The starting design is a 67-residue helical minibinder that rests its first and third helices against an AraC/XylS-type helix-turn-helix domain protein from Streptomyces. Nothing here rests on measured binding: all structures and effects are predicted.

Target sequence: MLTLLATAVTRAVPGPTPSAVGGPTTGDRALVAAAREAITAEHPASTTLVSLAELLGASPFRLSRAFPRELGVSVTHYRHRVRIGRALDRLEAGETSLSTLAADLGYADQAHLTCTLRQHLGHTPTALRRLLTRRTHGGSVER

Starting binder: SDPADGLSPEEIESIVARAREIFDRYEASGRAGPNAPRLADAKRLLDGPPTRENLRKLVYAAAYFHQ

Here is the predicted structure of the unmutated complex.
Amino acid sequence: MLTLLATAVTRAVPGPTPSAVGGPTTGDRALVAAAREAITAEHPASTTLVSLAELLGASPFRLSRAFPRELGVSVTHYRHRVRIGRALDRLEAGETSLSTLAADLGYADQAHLTCTLRQHLGHTPTALRRLLTRRTHGGSVER
Amino acid sequence: SDPADGLSPEEIESIVARAREIFDRYEASGRAGPNAPRLADAKRLLDGPPTRENLRKLVYAAAYFHQ
């Protein structure tokens, strides 16, 4: 956080203890934190490992090793989780246009979004919306 | 909420079963490490009452732990 991305990339020097074999460094932790932030913010460059690494001034090699070491999941898996979480948030908020939702999240179309949620969570977007949407009618009792 | 209906027993069973499958697969992968407490919390929801709120928490946890 205190290490600004531009400052960390252009001025940051790894501590005097270089990482010889991929042990974590202060620079690696900062790199992964910036990558996570870019993915969570859906920065356009975060859509591929290569473009994300270029954004952050690191090699794809370094990023692909540091990220799972720090977060326990690959960049690709983390990006996938964030996208699915965003879909759930939109469905909980009452999004009714699955085509708009698919376009906003970068799926090819509504069918692609539906297939993805079914494969990963076992349920269609419509079923998930029914579950996640709060019942707000007065006098109505869920279940 | 406009499209919401009560969940059928089959829908409830499907949500719980899918979440259990995801949690078991994640645990078996050996990737839990620092996520072990969060996984344990999620698995407790499987044994709790199938309230709408608990089912909602299960869906979000499943999204977090899916492979």

From helix 3, the binder's Leu55, Val59 and Tyr60 cover a patch formed by target Leu88, Leu128, Leu131 and Leu132, with binder Leu7 and Ile15 closing in on Leu131. Around the rim, binder Glu11 pairs with target Arg130 and binder Arg56 with target Glu92, while the binder's tail reaches His77, Arg81 and His120. Each variant is compared with the reference, the best design so far, which is initially this one.

When Ile12 to Leu is modeled, the complex is essentially unaffected. Neither isomer makes steady contact with the target from this helix 1 position, so the interface has little to register. Ile12 stays.

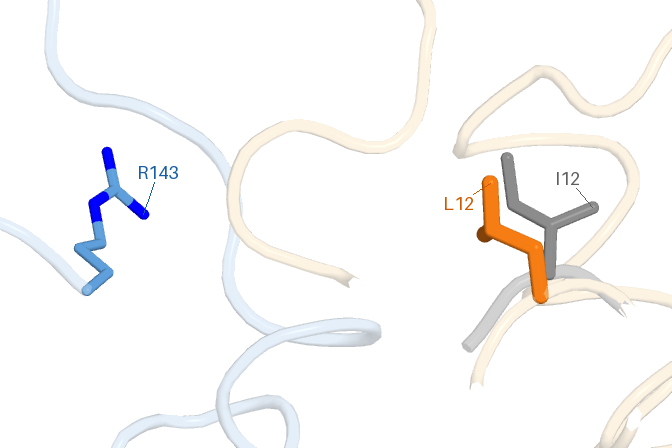
Ile12 to Leu near target Arg143, with the old side chain gray, the new one orange and target residues blue. The close-ups each come from a single predicted structure, whose polar contacts are dashed; the text counts only contacts that most of the models share.

Per the model, Arg52 to Glu, Arg56 to Tyr and Val59 to Ala together probably impair recognition severely. In the reference, these helix 3 residues respectively hydrogen-bond to the target backbone at Arg130 and Leu131, pair with Glu92, and fill the leucine patch. The variant has no reliable docking arrangement, so the blame cannot be apportioned, and all three edits are dropped.

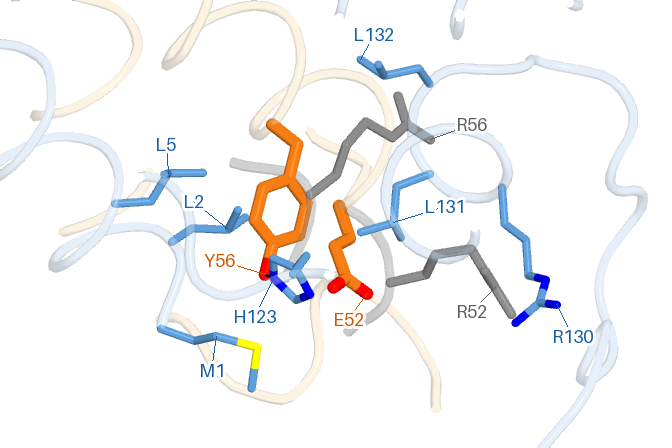
Arg56 to Tyr and Arg52 to Glu, with target residues including Arg130, Leu131 and Leu132.

Benchmarked against the reference, the variant with Ile12 to Asp, Arg31 to Asn and Pro50 to Glu ranks lower for predicted binding. Asp12 gains a salt bridge to target Arg134, while loop residue 31 only grazes the target and residue 50 stays clear. However, the binder shifts, and its Arg52 loses a hydrogen bond to the Leu131 backbone. A new ion pair evidently guarantees nothing, and none of this is kept.

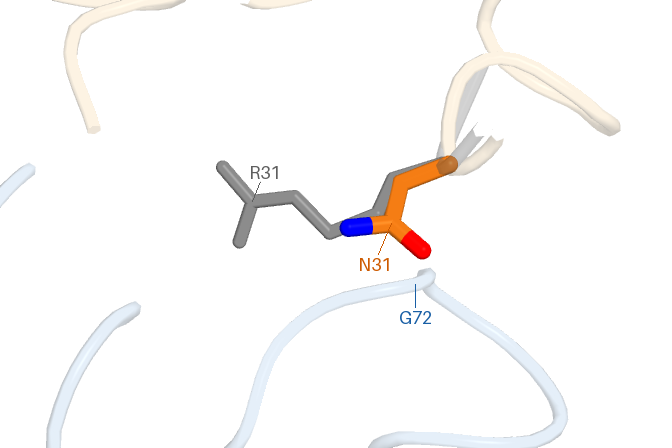
Arg31 to Asn near target Gly72, with the old binder laid onto the new pose.

His66 to Tyr is expected to leave the binder better able to bind. This tail residue gives up its hydrogen bond to target His120 but still lies against it, and its backbone now hydrogen-bonds to target His77. The larger ring may seat the tail more snugly. This variant becomes the reference.

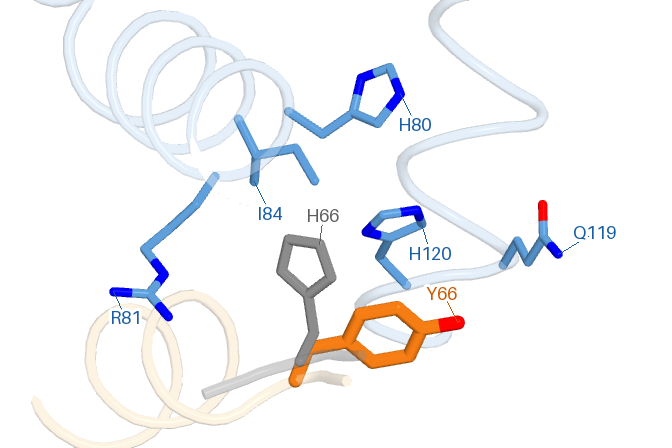
His66 to Tyr among target His80, Arg81, Ile84, Gln119 and His120.

When Arg18 to Glu and Tyr60 to Leu are modeled, the complex is strongly destabilized. No trustworthy pose emerges. On helix 1, Arg18 donates hydrogen bonds to the target backbone at Gln119 and His120, which glutamate cannot do. On helix 3, Tyr60 combines leucine packing with hydrogen bonds to target Asp89 and Glu92, and leucine has no hydroxyl to offer. Either loss could be responsible, and both residues are retained.

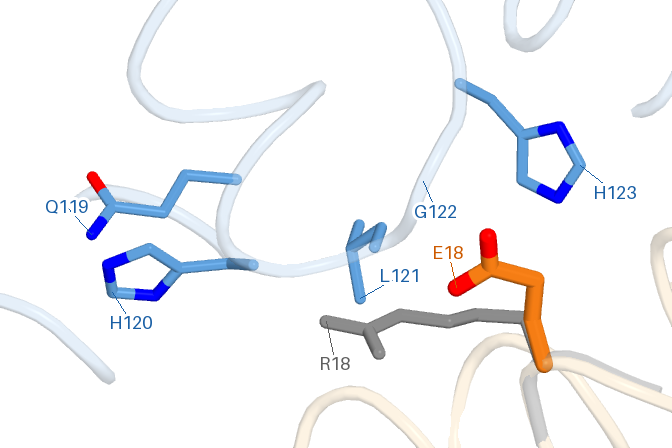
Arg18 to Glu beside target Gln119 through His123, with the variant laid onto the earlier design's pose.

The model suggests that Glu11 to Lys with Leu55 to Tyr impairs recognition. Lys11 lies against target His123, having lost the salt bridge to Arg130, and binder Gly6 also lets go of that arginine. Tyr55 meets target Leu131 as the leucine does. A positive charge near Arg130 or extra bulk at 55 might explain the decline. Neither edit is kept.

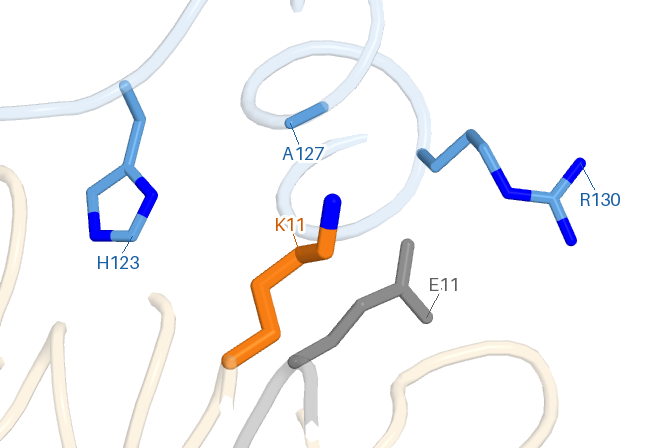
Glu11 to Lys with target His123, Ala127 and Arg130.

The variant with Glu11 to Met and Pro34 to Lys ranks above the reference for predicted binding. Met11 forgoes the Arg130 salt bridge and settles against target Ala127, so that ion pair appears dispensable. Loop residue 34 makes no steady contact either way. Nonpolar packing by methionine is the likelier explanation, although the edits are not tested separately. Both are carried forward.

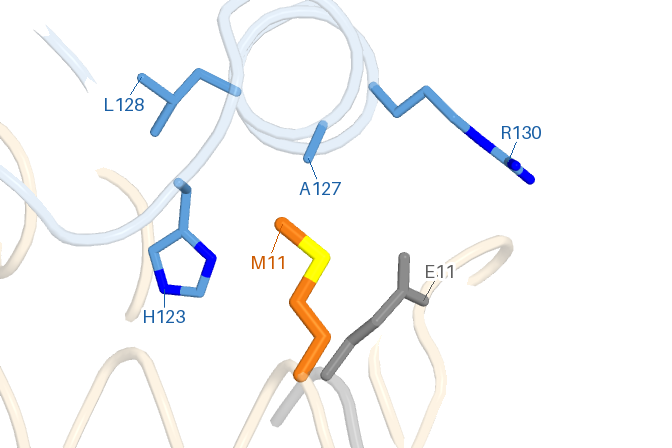
Glu11 to Met with target His123, Ala127, Leu128 and Arg130.

Val59 to Tyr is expected to leave the binder far less able to bind. Valine nestles among target Leu88, Leu128 and Leu131, whereas with tyrosine the model finds no convincing placement. The space is presumably too tight for a large ring with a polar tip. Val59 stays.

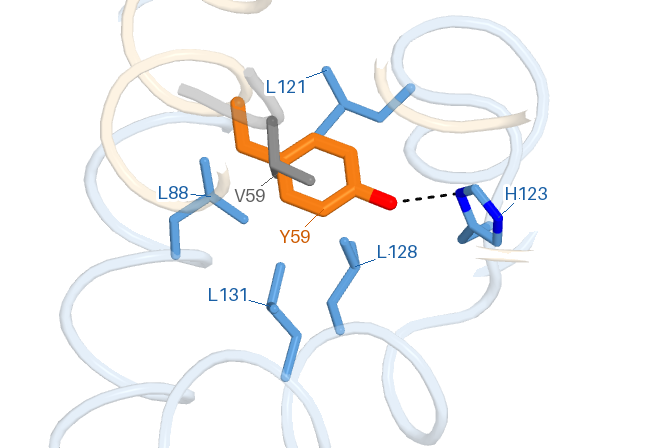
Val59 to Tyr among target Leu88, Leu121, His123, Leu128 and Leu131.

When Tyr64 to Leu is modeled, the complex is destabilized. This helix 3 residue keeps its backbone hydrogen bond to target Arg81, but its side chain no longer packs there. An aromatic face probably suits arginine better than a branched aliphatic group does, and Tyr64 is retained.

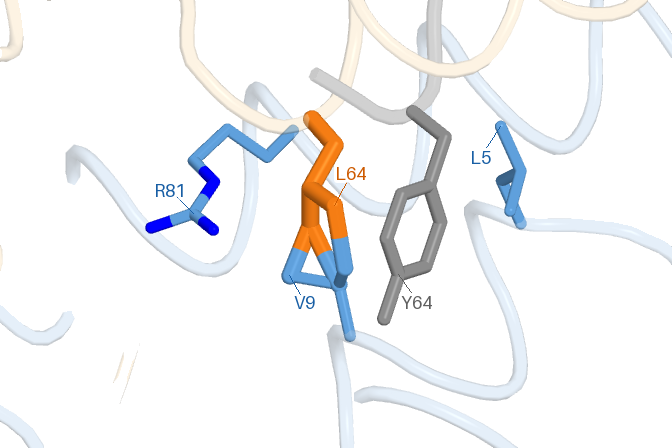
Tyr64 to Leu with target Leu5, Val9 and Arg81.

Per the model, Ile15 to Leu with Arg52 to Gln probably leaves recognition intact. Leu15 touches target His123 and Leu131 just as isoleucine does. Gln52 hydrogen-bonds to the target backbone at Leu131 and Leu132 instead of Arg130 and Leu131, and rests against Arg134, suggesting that a neutral donor can serve here. The reference is unchanged.

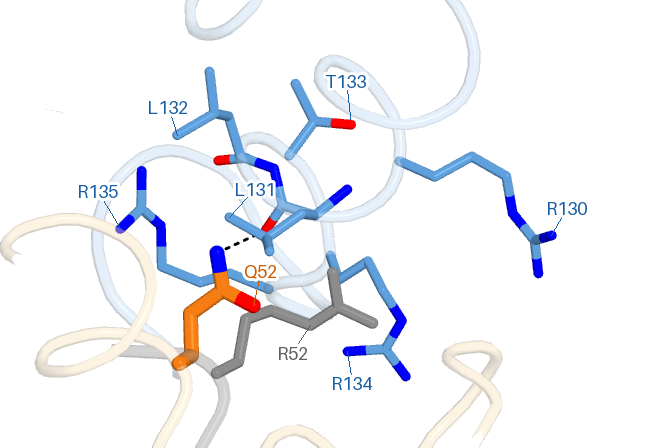
Arg52 to Gln beside target Arg130 through Arg135.

Benchmarked against the reference, Ala63 to Thr with Gln67 to Arg ranks far lower for predicted binding. On helix 3, Thr63 presses against target Arg81 and Ile84, which alanine only brushes, while terminal residue 67 still hardly reaches His77. Binder Tyr60 loses part of its hold on the leucine patch, and Tyr66 loses its bond to His77. A polar, beta-branched side chain may sit badly at 63, or the added charge may disturb the tail. Both edits are dropped.

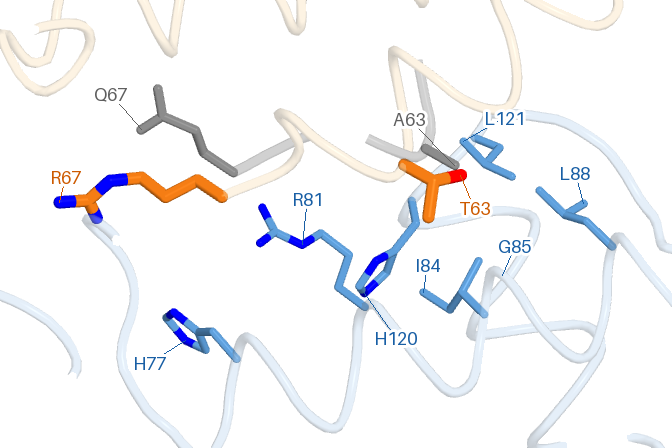
Ala63 to Thr and Gln67 to Arg, with target residues including His77, Arg81 and Ile84.

Leu7 to Arg, Ile15 to Val and Ala63 to Leu together are expected to make the binder better able to bind. From the N-terminal loop, Arg7 still lies on target Leu131, adding hydrogen bonds to the Leu131 and Thr133 backbone and a salt bridge to Glu142, despite nearby Arg135. Val15 keeps the isoleucine's contacts. Leu63 meets target Arg81 and Ile84 as threonine does, so size alone is unlikely to explain the previous result. Binder Arg52 also rearranges to pair with Glu92. No edit can claim sole credit, and all three enter the reference.

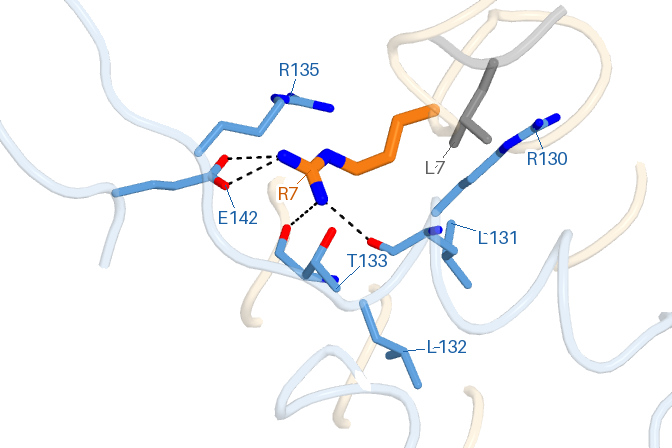
Leu7 to Arg with target Arg130 through Thr133, Arg135 and Glu142.

When Leu55 to Val is modeled, the complex is about as stable as before. The shorter side chain still reaches target Leu131. Binder Arg7 loses its hydrogen bonds to the target backbone at no apparent cost, so these may contribute little. Leu55 stays.

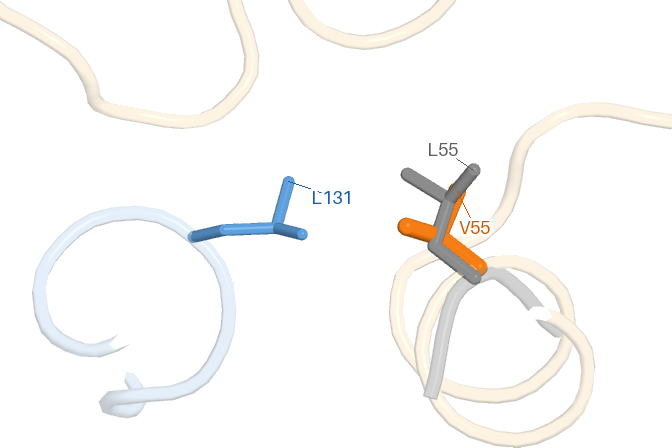
Leu55 to Val against target Leu131.

According to the model, Glu53 to Leu with Arg56 to Gln probably preserves recognition. Leu53, on helix 3, merely skims target Arg143. Gln56 replaces the salt bridge to Glu92 with a hydrogen bond and still contacts Leu132, which suggests that charge is optional here. Neither edit is adopted.

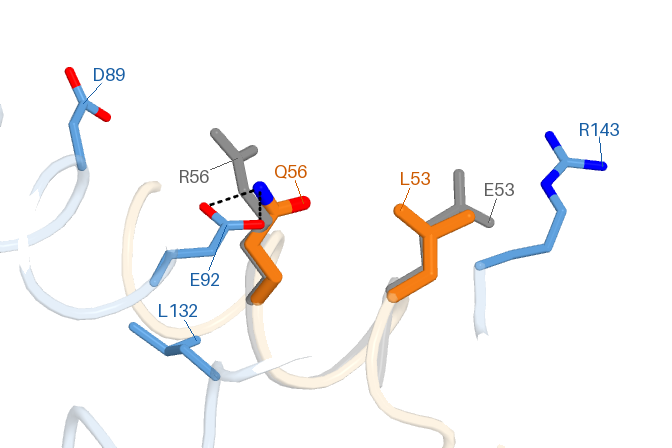
Arg56 to Gln and Glu53 to Leu, with target Asp89, Glu92, Leu132 and Arg143.

The Glu53 to Pro variant ranks about level with the reference for predicted binding. Proline touches Arg143, the target's last residue, where glutamate has no steady partner. A contact with a probably mobile chain end may be worth little, and Glu53 remains.

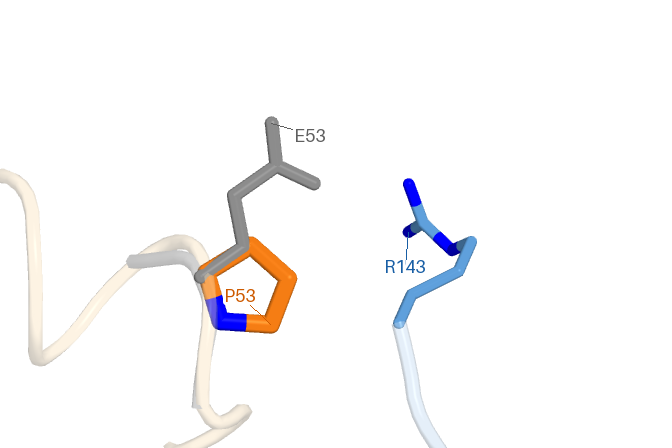
Glu53 to Pro beside target Arg143.

Lys34 to Tyr is expected to leave the binder about as able to bind. Tyrosine hydrogen-bonds to the backbone of target Glu70, which lysine scarcely reaches. This peripheral, probably exposed bond may do little more than replace one to water. Lys34 stays.

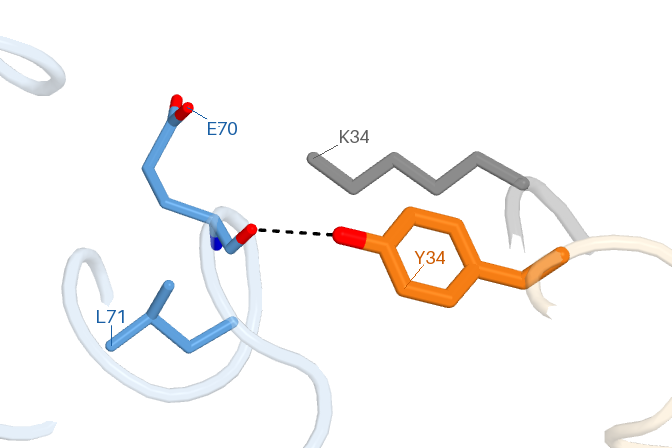
Lys34 to Tyr with target Glu70 and Leu71.

The best design overall carries Leu7 to Arg, Glu11 to Met, Ile15 to Val, Pro34 to Lys, Ala63 to Leu and His66 to Tyr. It is predicted to bind far better than the start, with a confidently modeled interface.

Final binder: SDPADGRSPEMIESVVARAREIFDRYEASGRAGKNAPRLADAKRLLDGPPTRENLRKLVYAALYFYQ

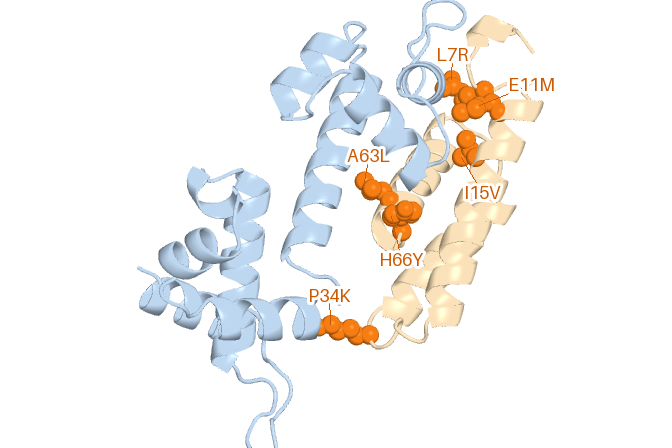
The whole final complex, with the target pale blue, the binder pale orange and side chains that differ from the start as orange spheres.

The predictions favor a binder that covers the target's leucine patch with compact aliphatic side chains: valine at binder position 59, leucine or valine at 55, and isoleucine, leucine or valine at 15. Toward target Arg81 and His120, they favor tyrosines at 64 and 66. The best design also has methionine at 11 over target Ala127, leucine at 63 against Ile84 and arginine at 7 reaching Glu142, though each arrives with other edits.

At the rim, Arg18 and Tyr60 look worth preserving, on the evidence of their joint replacement, and positions 52 and 56 seem to need a hydrogen-bond donor, either arginine or glutamine. The predictions disfavor tyrosine at 59, leucine at 64, threonine at 63 combined with arginine at 67, and the variants that reverse the charge at 11, 18 or 52. Extra peripheral contacts from positions 12, 34 and 53 bring no predicted gain.